Target (DUF4019 domain-containing protein from Comamonadaceae; its residues carry no prefix below): MKPFLPHFLAACTLALAGSCALAQDGSSADELIQAGLGSLKQIDENRAGEIWDTASAFVKTRFPKAEFVANTQRSRQTVGVVARRDWASVTRIRYLDDSTGIPAGLYANVDFATRLTNDKTVFEKVSFRLEPQGWRLTGYVPRENQ

Starting design (an antibody Fv, heavy chain H: and light chain L:, each numbered straight through from its first residue): VH: QVQLVQSGAEVKKPGSSVKVSCKASGGSISNSAISWVRQAPGQGLEWMGWIVPSLGKKNYAQKFQGRVIITADESSNTAYMELNSLKSEDTAVYYCAKNNDIAAIINIYIIHLLFAIWGQGTMVTVSS VL: DIVLTQTPLSLPVSLGDQASISCRSSQSLLHSDGNTYLHWYLQKPGQSPKLLIYKVSNRYSGVPDRFSGSGSGTDFTLKISRVEAEDLGVYFCSQSFNPGTATFGAGTKLELK

Predicted structure:
């Protein structure tokens, strides 16, 4: 089966005459965890501008690039020096309406338990929206104290 | 079909505090803005504040800043509102209400409040 | 704070009447994202409020089509094409123009003549 289309094509059970959907909705939990880790690496390395370039379309509309970069780096600075990250959960949320100003669609949250070099544990959330090109980042939010 | 069930009515003396609970069933509170709204007898509705438990973010109406504490316990799927230094004018029905779930938004929480689901209300009476 | 002024404060009707309730905002509720954050709630006697209409004209799930909302900018209207007994109660407009805050109008009591 070549060529393979990495975009939004449906999975296909193509028999000789049957209709078929070759679906790749773009997310096992592993794919989302790897996307989250990739985003976190870019944030650690002060490369939030690259994240904005591939972020969800509504993020680009809502936040100018310079504002997004500054806010992401300010949030990251509250975390400290990272020793390791372990994923804690992957949650999918179908949002059916835009009543709160957030566009409808399929969203995913990846939560990480982040061990710091000072032996504290903090939590970081990376969020995505499923778009035709795949999962696009919608947010980075380290958890504040409860 | 999320339901919000609140703790029972309370009678309090002036100067004391009250803590009202709001337990969700049929859905998680973690990714929602859980708001508290009150209604004095024969009066209109007054928004008090909210929490988004998964983000650790809160906001209080300026009128209640310094007297209200809104918290949540994700493990018990319960939100709480504590109002301190009670006065007779704090006599009201206290409601919890939630919007639909939200995704995390980069360090600016752009939640336009909408009260889609309401608890049954908790009457708090403040009298000497 | 954004002030919402509702008129009338009391609206006596007979069953089957058309009813119209106004809400006026002290400033425009049209957000830069293109949405207008004006909502309507009904509180029936002895009950919690319930959402009827969000963002001016969108009926919430389960709301009958005899309810309709309209308006723009600062002036908004809720209409009931045929009042039924279950429609009696207090109607509140609410705004959420600024993220993370909300205010309510004083309410309009829909009641039998």
């Amino acid at each position: 089966m070549k060529p393979f289309l990495p975009h939004f094509l449906a999975a296909c059970t193509l028999a000789l005459a049957g209709s078929c959907a070759l679906a790749q909705d773009g997310s096992s939990a592993d794919e989302l965890i790897q996307a989250g880790l990739g985003s976190l690496k870019q944030i650690d390395e002060n490369r939030a501008g690259e994240i904005w370039d591939t972020a969800s379309a509504f993020v680009k509309t809502r936040f100018p690039k310079a504002e997004f970069v500054a806010n992401t780096q300010r949030s990251r600075q509250t975390v400290g020096v990272v020793a390791r990250r372990d994923w804690a959960s992957v949650t999918r949320i179908r949002y059916l309406d835009d009543s709160t100003g957030i566009p409808a669609g399929l969203y995913a949250n990846v939560d990480f338990a982040t061990r710091l070099t000072n032996d504290k544990t903090v939590f970081e959330k990376v969020s995505f929206r499923l778009e035709p090109q795949g999962w696009r980042l919608t947010g980075y939010v380290p958890r504040e104290n409860q | 079909q999320v339901q919000l069930v609140q703790s029972g009515a309370e009678v309090k003396k002036p100067g004391s505090s009250v803590k009202v609970s709001c337990k969700a069933s049929g859905g998680s509170i973690s990714n929602s803005a859980i708001s508290w709204v009150r209604q004095a007898p024969g009066q209109g509705l007054e928004w008090m504040g909210w929490i988004v438990p998964s983000l650790g973010k809160k906001n209080y109406a300026q009128k209640f800043q310094g007297r209200v504490i809104i918290t949540a316990d994700e493990s018990s799927n319960t939100a709480y509102m504590e109002l301190n230094s009670l006065k007779s004018e704090d006599t009201a029905v206290y409601y919890c209400a939630k919007n639909n779930d939200i995704a995390a938004i980069i360090n600016i929480y752009i939640i336009h409040l909408l009260f889609a689901i309401w608890g049954q209300g908790t009457m708090v009476t403040v009298s000497s | 704070d954004i002030v919402l002024t509702q008129t009338p404060l009391s609206l006596p009707v007979s069953l089957g009447d058309q009813a119209s309730i106004s809400c006026r905002s002290s400033q425009s509720l049209l957000h830069s994202d293109g949405n207008t954050y004006l909502h309507w709630y009904l509180q029936k006697p002895g009950q919690s409020p319930k959402l009827l209409i969000y963002k001016v004209s969108n009926r919430y799930s389960g709301v009958p089509d005899r309810f309709s909302g309209s308006g723009s900018g600062t002036d908004f209207t809720l209409k009931i094409s045929r009042v039924e007994a279950e429609d009696l109660g207090v109607y509140f407009c609410s705004q959420s123009f600024n993220p993370g805050t909300a205010t309510f109008g004083a309410g309009t009591k829909l009641e039998l003549k």

Nobody has measured binding here: every structure and every effect described below is the output of a structure prediction model.

## Trial 1: H:K57R/H:I106F/L:Y37N

Does the H:K57R/H:I106F/L:Y37N mutant weaken or strengthen the predicted association of the binder with the target?

Result: It is predicted to weaken it, so the starting design remains the incumbent. In that design H:I106, in CDR-H3, nestles against the target's V59, F68, T138 and G139. L:Y37, in CDR-L1, only grazes S99 and G101, and H:K57, in CDR-H2, has no lasting contact. With the replacements, the model can't place any of the three new side chains reliably. Phenylalanine's extra bulk at 106 may be hard to fit, but the three replacements came together and none can be singled out.

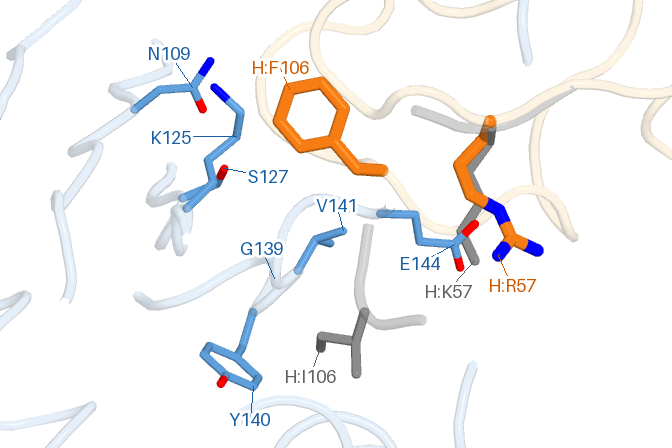
Close-up of H:I106F and H:K57R near the target's N109, K125, S127, G139, Y140, V141 and E144, with old side chains gray, new ones orange and the target's residues blue. Each close-up shows one of several predicted models, with close polar atoms joined by dashes; the text counts only contacts that most of the models share.

## Trial 2: L:Y54N

Could L:Y54N be expected to hurt the interaction with the target?

Result: Yes, it is predicted to hurt it, and the incumbent stands. L:Y54 is a light-chain framework residue whose ring lies against S99 in a target loop. The model finds no dependable position for the asparagine that takes over. This replacement was made alone, so the effect belongs to it. The likely reason is the loss of a broad aromatic surface, which a small polar side chain can't replace.

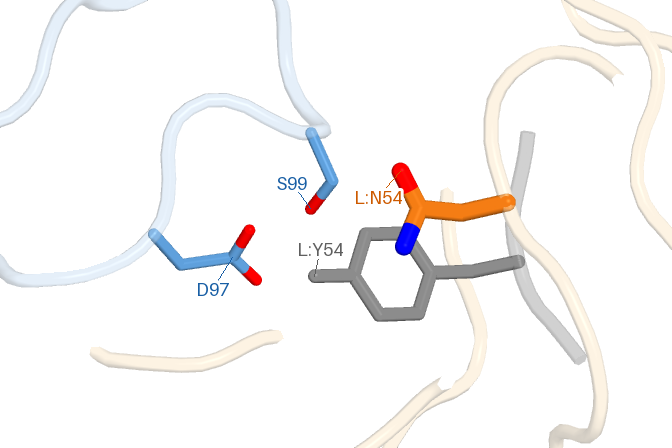
Close-up of L:Y54N with the target's D97 and S99.

## Trial 3: H:A116H

Is H:A116H predicted to be favourable or unfavourable for binding?

Result: Neither; it looks neutral, and the incumbent is kept. H:A116, late in CDR-H3, has no lasting contact with the target, whereas H:H116 forms a hydrogen bond to S99. Other contacts appear too: backbone hydrogen bonds from H:I102 to Y95 and from H:A104 to N109, and a contact between H:N107 and F63. On paper that is a richer interface, and the contacts don't explain why the prediction fails to improve.

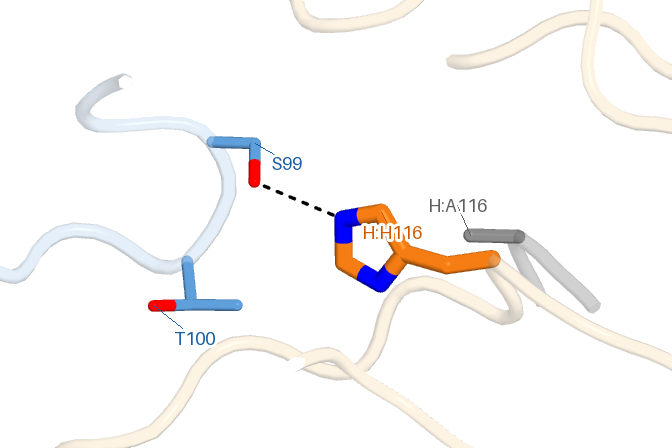
Close-up of H:A116H with the target's S99 and T100.

## Trial 4: H:A104D/L:P99M

How would predicted binding to the target shift if the binder took on H:A104D/L:P99M?

Result: It would probably weaken, so this mutant is dropped. H:A104, in CDR-H3, sits against K125 and makes a backbone hydrogen bond to S127, both on target strands. L:P99, in CDR-L3, makes only slight contact with R62. Neither new side chain gets a trustworthy placement. Aspartate could in principle attract K125, so charge alone is a poor explanation. Perhaps the position needs something as small as alanine, though L:P99M may share the blame.

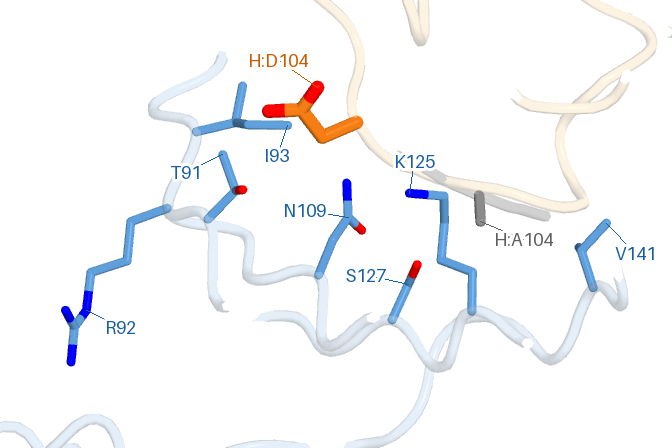
Close-up of H:A104D with the target's T91, R92, I93, N109, K125, S127 and V141.

## Trial 5: H:G56K

Is the H:G56K mutant worth pursuing for binding?

Result: No, it is predicted to bind worse, and the incumbent holds its place. H:G56 is in CDR-H2 and has no lasting contact with the target, so no lost contact accounts for the drop. The model is also unsure where the lysine goes. One possibility is that a long, charged side chain is hard to accommodate where glycine has none.

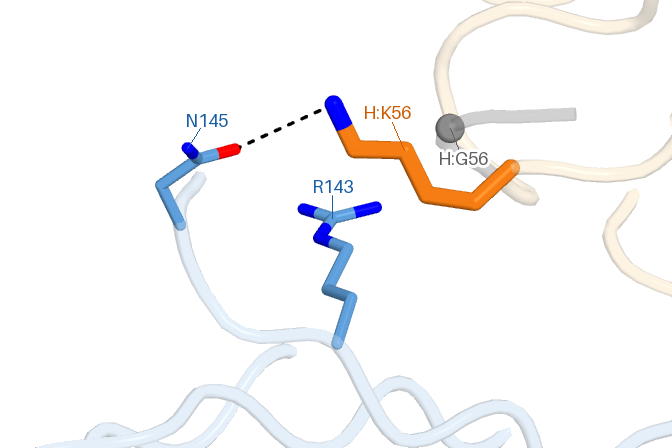
Close-up of H:G56K with the target's R143 and N145.

## Trial 6: H:I105N/H:H112Y

Does the H:I105N/H:H112Y mutant enhance predicted binding of the binder to the target?

Result: No, it is expected to reduce binding, and the incumbent doesn't change. Both positions are in CDR-H3. H:I105 presses against I102, a greasy contact, while H:H112 touches T100 and shares a backbone-to-backbone hydrogen bond with it. Neither replacement settles into a reliable position. Polar asparagine is probably a poor partner for I102, but the pair was made together, so H:H112Y can't be cleared.

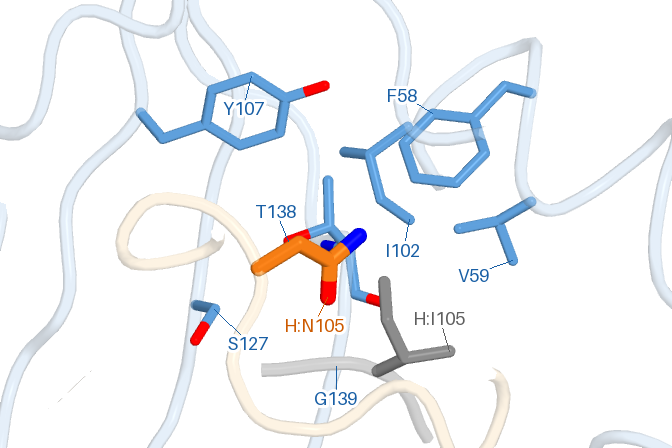
Close-up of H:I105N with the target's F58, V59, I102, Y107, S127, T138 and G139.

## Trial 7: H:I111K

Does the H:I111K mutant weaken or strengthen the predicted association of the binder with the target?

Result: It is predicted to weaken it, and the incumbent is retained. H:I111, in CDR-H3, has only a glancing contact with the target's T100, and the lysine in its place has no position the model trusts. Such a light contact seems too little to explain the loss. Swapping a greasy side chain for a charged one may disturb the loop itself, though the contacts can't confirm that.

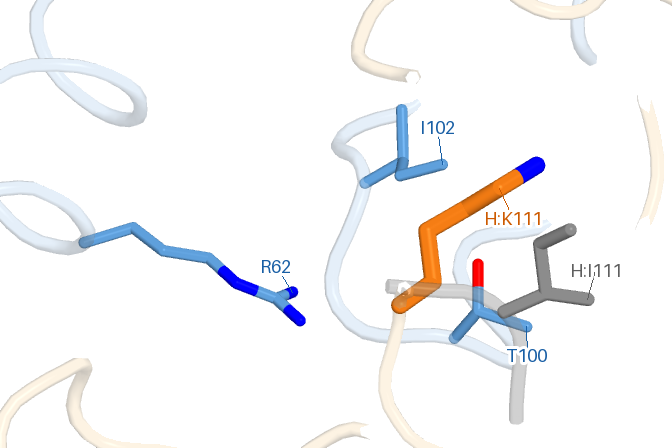
Close-up of H:I111K with the target's R62, T100 and I102.

## Trial 8: H:I105F

Is H:I105F likely to hurt the predicted interaction with the target?

Result: No, the interaction probably stays about the same, and the incumbent is kept. H:I105 rests on I102; H:F105 keeps that contact and adds Y95 and Y107. Elsewhere, L:H31 now reaches R62, while H:I106 loses its contact with T138. One greasy side chain has replaced another, which may be why the position tolerates the change.

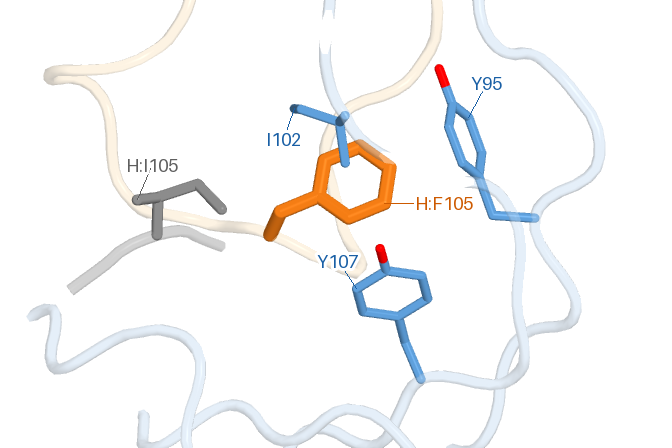
Close-up of H:I105F with the target's Y95, I102 and Y107.

## Trial 9: H:N31L

Is H:N31L predicted to be favourable or unfavourable for binding?

Result: Unfavourable, so the incumbent stays in place. H:N31, in CDR-H1, has no lasting contact with the target, and the model can't say with confidence where H:L31 would sit. No lost contact explains the result. The nearby target surface includes N109 and K125, so a greasy leucine may simply be out of place beside polar and charged neighbours.

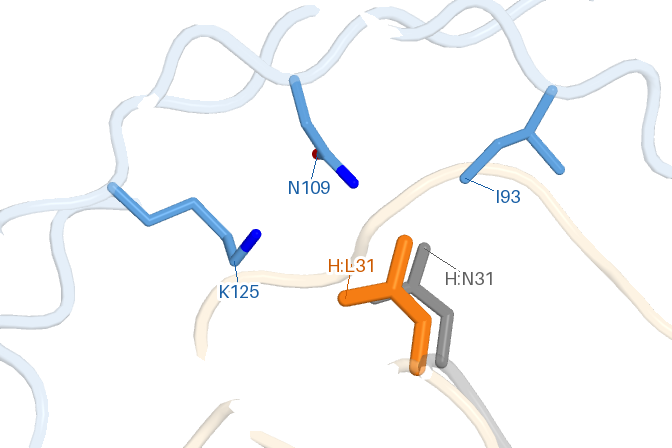
Close-up of H:N31L with the target's I93, N109 and K125.

## Trial 10: H:N31D/H:H112R

How would predicted binding to the target shift if the binder took on H:N31D/H:H112R?

Result: It would probably strengthen, and this mutant becomes the incumbent. H:D31 now hydrogen-bonds to N109 and forms a salt bridge with K125, where H:N31 had no steady partner. H:R112 lies near R62, a like charge that should be mildly unwelcome. H:S54 and H:L55 gain hydrogen bonds at K125, R143 and E144, while H:I110 loses R62 and I102. Opposite charges at H:D31 and K125 are a plausible source of the gain, but the two replacements weren't separated.

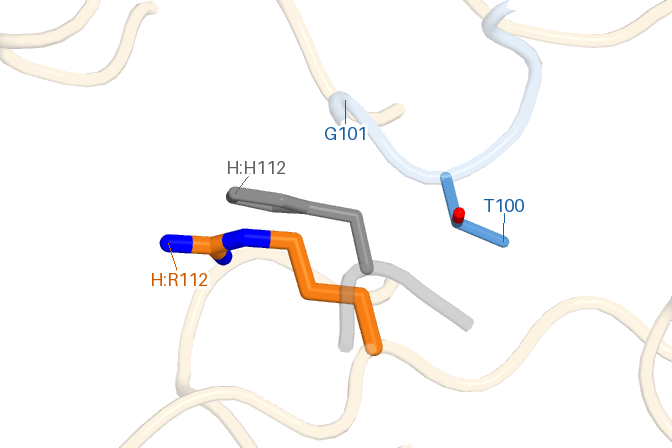
Close-up of H:H112R with the target's T100 and G101.

## Trial 11: H:A116H

Is the H:A116H mutant, now built on the new incumbent, worth pursuing for binding?

Result: Yes, it is predicted to bind better, and it becomes the incumbent. As in the starting design, H:A116 has no steady contact and H:H116 hydrogen-bonds to S99. This time H:P53 also gains a backbone hydrogen bond to R143. The same replacement was neutral before, so its predicted value seems to depend on the rest of the binder; the contacts don't show exactly how.

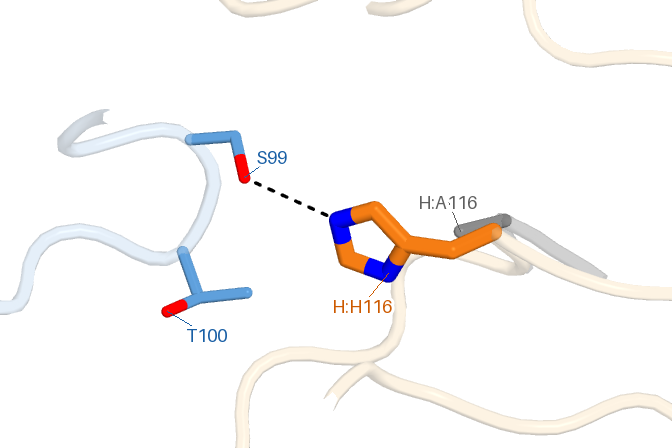
Close-up of H:A116H with the target's S99 and T100.

## Trial 12: H:N99R/H:H116S

Does the H:N99R/H:H116S mutant enhance predicted binding of the binder to the target?

Result: No, it is predicted to reduce binding by a large margin, and the incumbent survives. H:N99, early in CDR-H3, only brushes T100, while H:H116 holds its hydrogen bond to S99. Neither new side chain can be placed with confidence. Serine is much shorter than histidine and may not reach S99, but the arginine arrived with it, so the damage can't be divided between them.

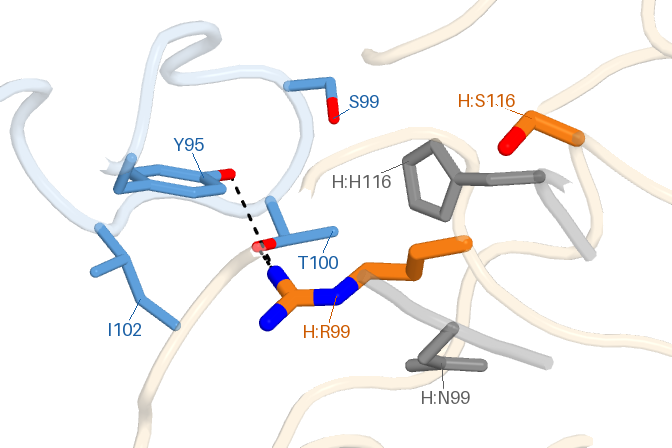
Close-up of H:N99R and H:H116S with the target's Y95, S99, T100 and I102.

## Trial 13: H:G56H/H:I105V/H:R112T

Does the H:G56H/H:I105V/H:R112T mutant weaken or strengthen the predicted association of the binder with the target?

Result: It is predicted to weaken it greatly, so the incumbent remains. H:V105 still touches I102 but loses F58. H:T112 gives up arginine's contact with T100 for faint touches on R62 and G101, and H:H56 only skims E144. In CDR-H2, H:P53 loses its hydrogen bond to R143, and H:L55 loses its links to K125 and E144. Smaller side chains at 105 and 112 may cover less of the target, but the three replacements can't be told apart.

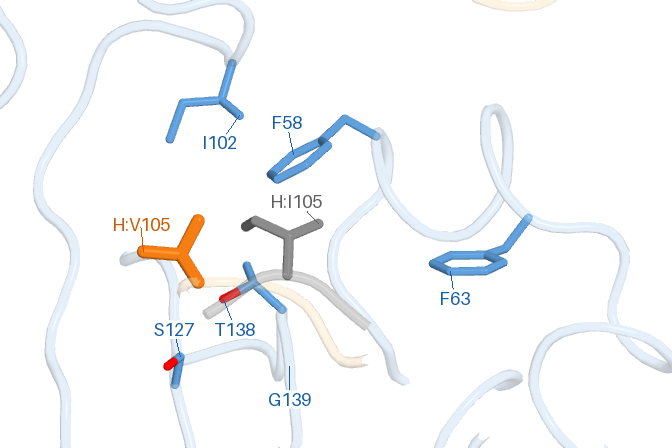
Close-up of H:I105V with the target's F58, F63, I102, S127, T138 and G139.

## Trial 14: H:N100Q

Could H:N100Q be expected to hurt the interaction with the target?

Result: No, it is predicted to help, and this mutant takes over as the incumbent. H:N100, in CDR-H3, has no steady contact in the outgoing incumbent, whereas H:Q100 lies against Y95 on a target strand. H:P53 loses its backbone hydrogen bond to R143, yet the balance is still favourable. The replacement stands alone, so the credit is its own; glutamine's extra length probably lets it reach Y95.

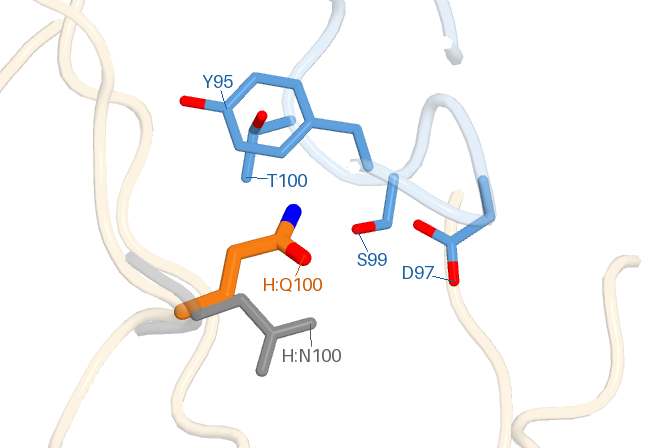
Close-up of H:N100Q with the target's Y95, D97, S99 and T100.

## Trial 15: H:Q100I/L:K55H

Is H:Q100I/L:K55H predicted to be favourable or unfavourable for binding?

Result: Strongly unfavourable, and the incumbent is unchanged. H:Q100 rests on Y95. L:K55, in CDR-L2, forms a salt bridge with D98, hydrogen-bonds to its backbone and touches S99. Both new side chains lack a credible position. Histidine is mostly uncharged at neutral pH, so weaker attraction to D98 is a likely contributor, though H:Q100I may matter as well.

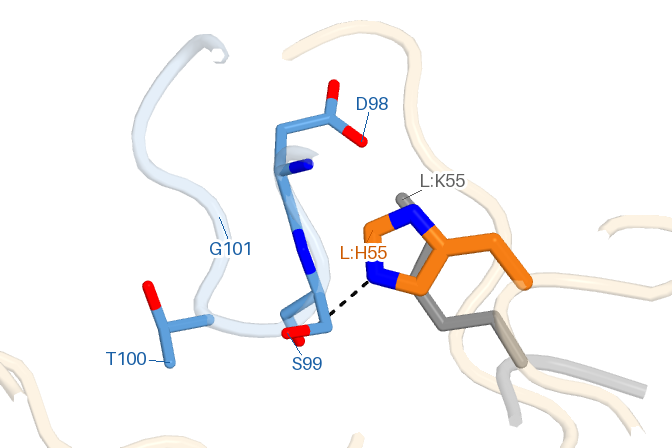
Close-up of L:K55H with the target's D98, S99, T100 and G101.

## Trial 16: H:K58E/H:I106G/H:L114Q

How would predicted binding to the target shift if the binder took on H:K58E/H:I106G/H:L114Q?

Result: It would probably strengthen, and this mutant becomes the incumbent. H:I106 gives up its side-chain contacts with F68, N71 and G139, but H:G106 gains backbone-to-backbone hydrogen bonds with T138 and Y140. Next to it, H:A104 gains one with G139. H:Q114 keeps the contact with S99 and adds a hydrogen bond. H:58, in CDR-H2, has no steady contact before or after, and H:D31 loses N109 and K125. Glycine's small size may let the backbones come together, but the three replacements share the credit.

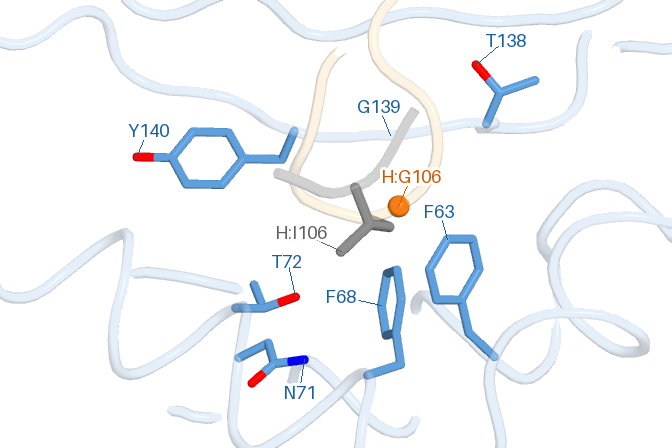
Close-up of H:I106G with the target's F63, F68, N71, T72, T138, G139 and Y140.

## The best design

The mutant from trial 16 is the best of the run, predicted to bind far better than the starting design. It carries H:N31D, H:K58E, H:N100Q, H:I106G, H:H112R, H:L114Q and H:A116H.

Final design: VH: QVQLVQSGAEVKKPGSSVKVSCKASGGSISDSAISWVRQAPGQGLEWMGWIVPSLGKENYAQKFQGRVIITADESSNTAYMELNSLKSEDTAVYYCAKNQDIAAIGNIYIIRLQFHIWGQGTMVTVSS VL: DIVLTQTPLSLPVSLGDQASISCRSSQSLLHSDGNTYLHWYLQKPGQSPKLLIYKVSNRYSGVPDRFSGSGSGTDFTLKISRVEAEDLGVYFCSQSFNPGTATFGAGTKLELK

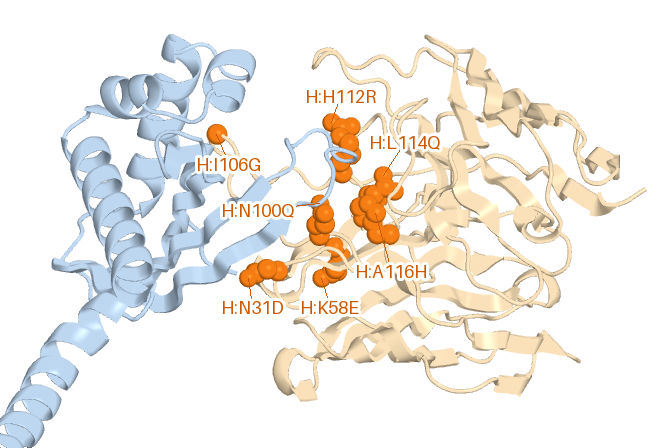
The whole final complex, with the target pale blue, the binder pale orange and the side chains that differ from the start shown as orange spheres.

## What this target wants from a binder

The predictions favor a CDR-H3 that pairs with the target's strands through its backbone. Small residues suit that job: alanine at H:104 and glycine at H:106, where H:A104 bonds with S127, T138 and G139, and H:G106 with T138 and Y140. Aspartate at 104 and phenylalanine at 106 both appear in weaker mutants, though never alone.

H:105 calls for a large greasy side chain against F58, F63 and I102. Isoleucine and phenylalanine score alike, while asparagine and valine appear only in losing combinations. At H:100, glutamine is the clearest gain, reaching Y95.

The loop from D97 to T100 prefers polar and aromatic partners: H:Q114 and H:H116, H:R112 at T100, and L:Y54, whose loss alone is harmful. L:K55 pairs with the negative charge of D98 and is best kept, although its one replacement was tested alongside another.

The predictions advise against lysine at H:56 or H:111 and leucine at H:31. Aspartate at H:31 came with a gain, but its contacts with N109 and K125 are gone from the final design, so its value remains uncertain, as does that of H:K58E. Finally, H:A116H shows that a replacement can be neutral in one binder and helpful in another, so it can pay to retest one after the background changes.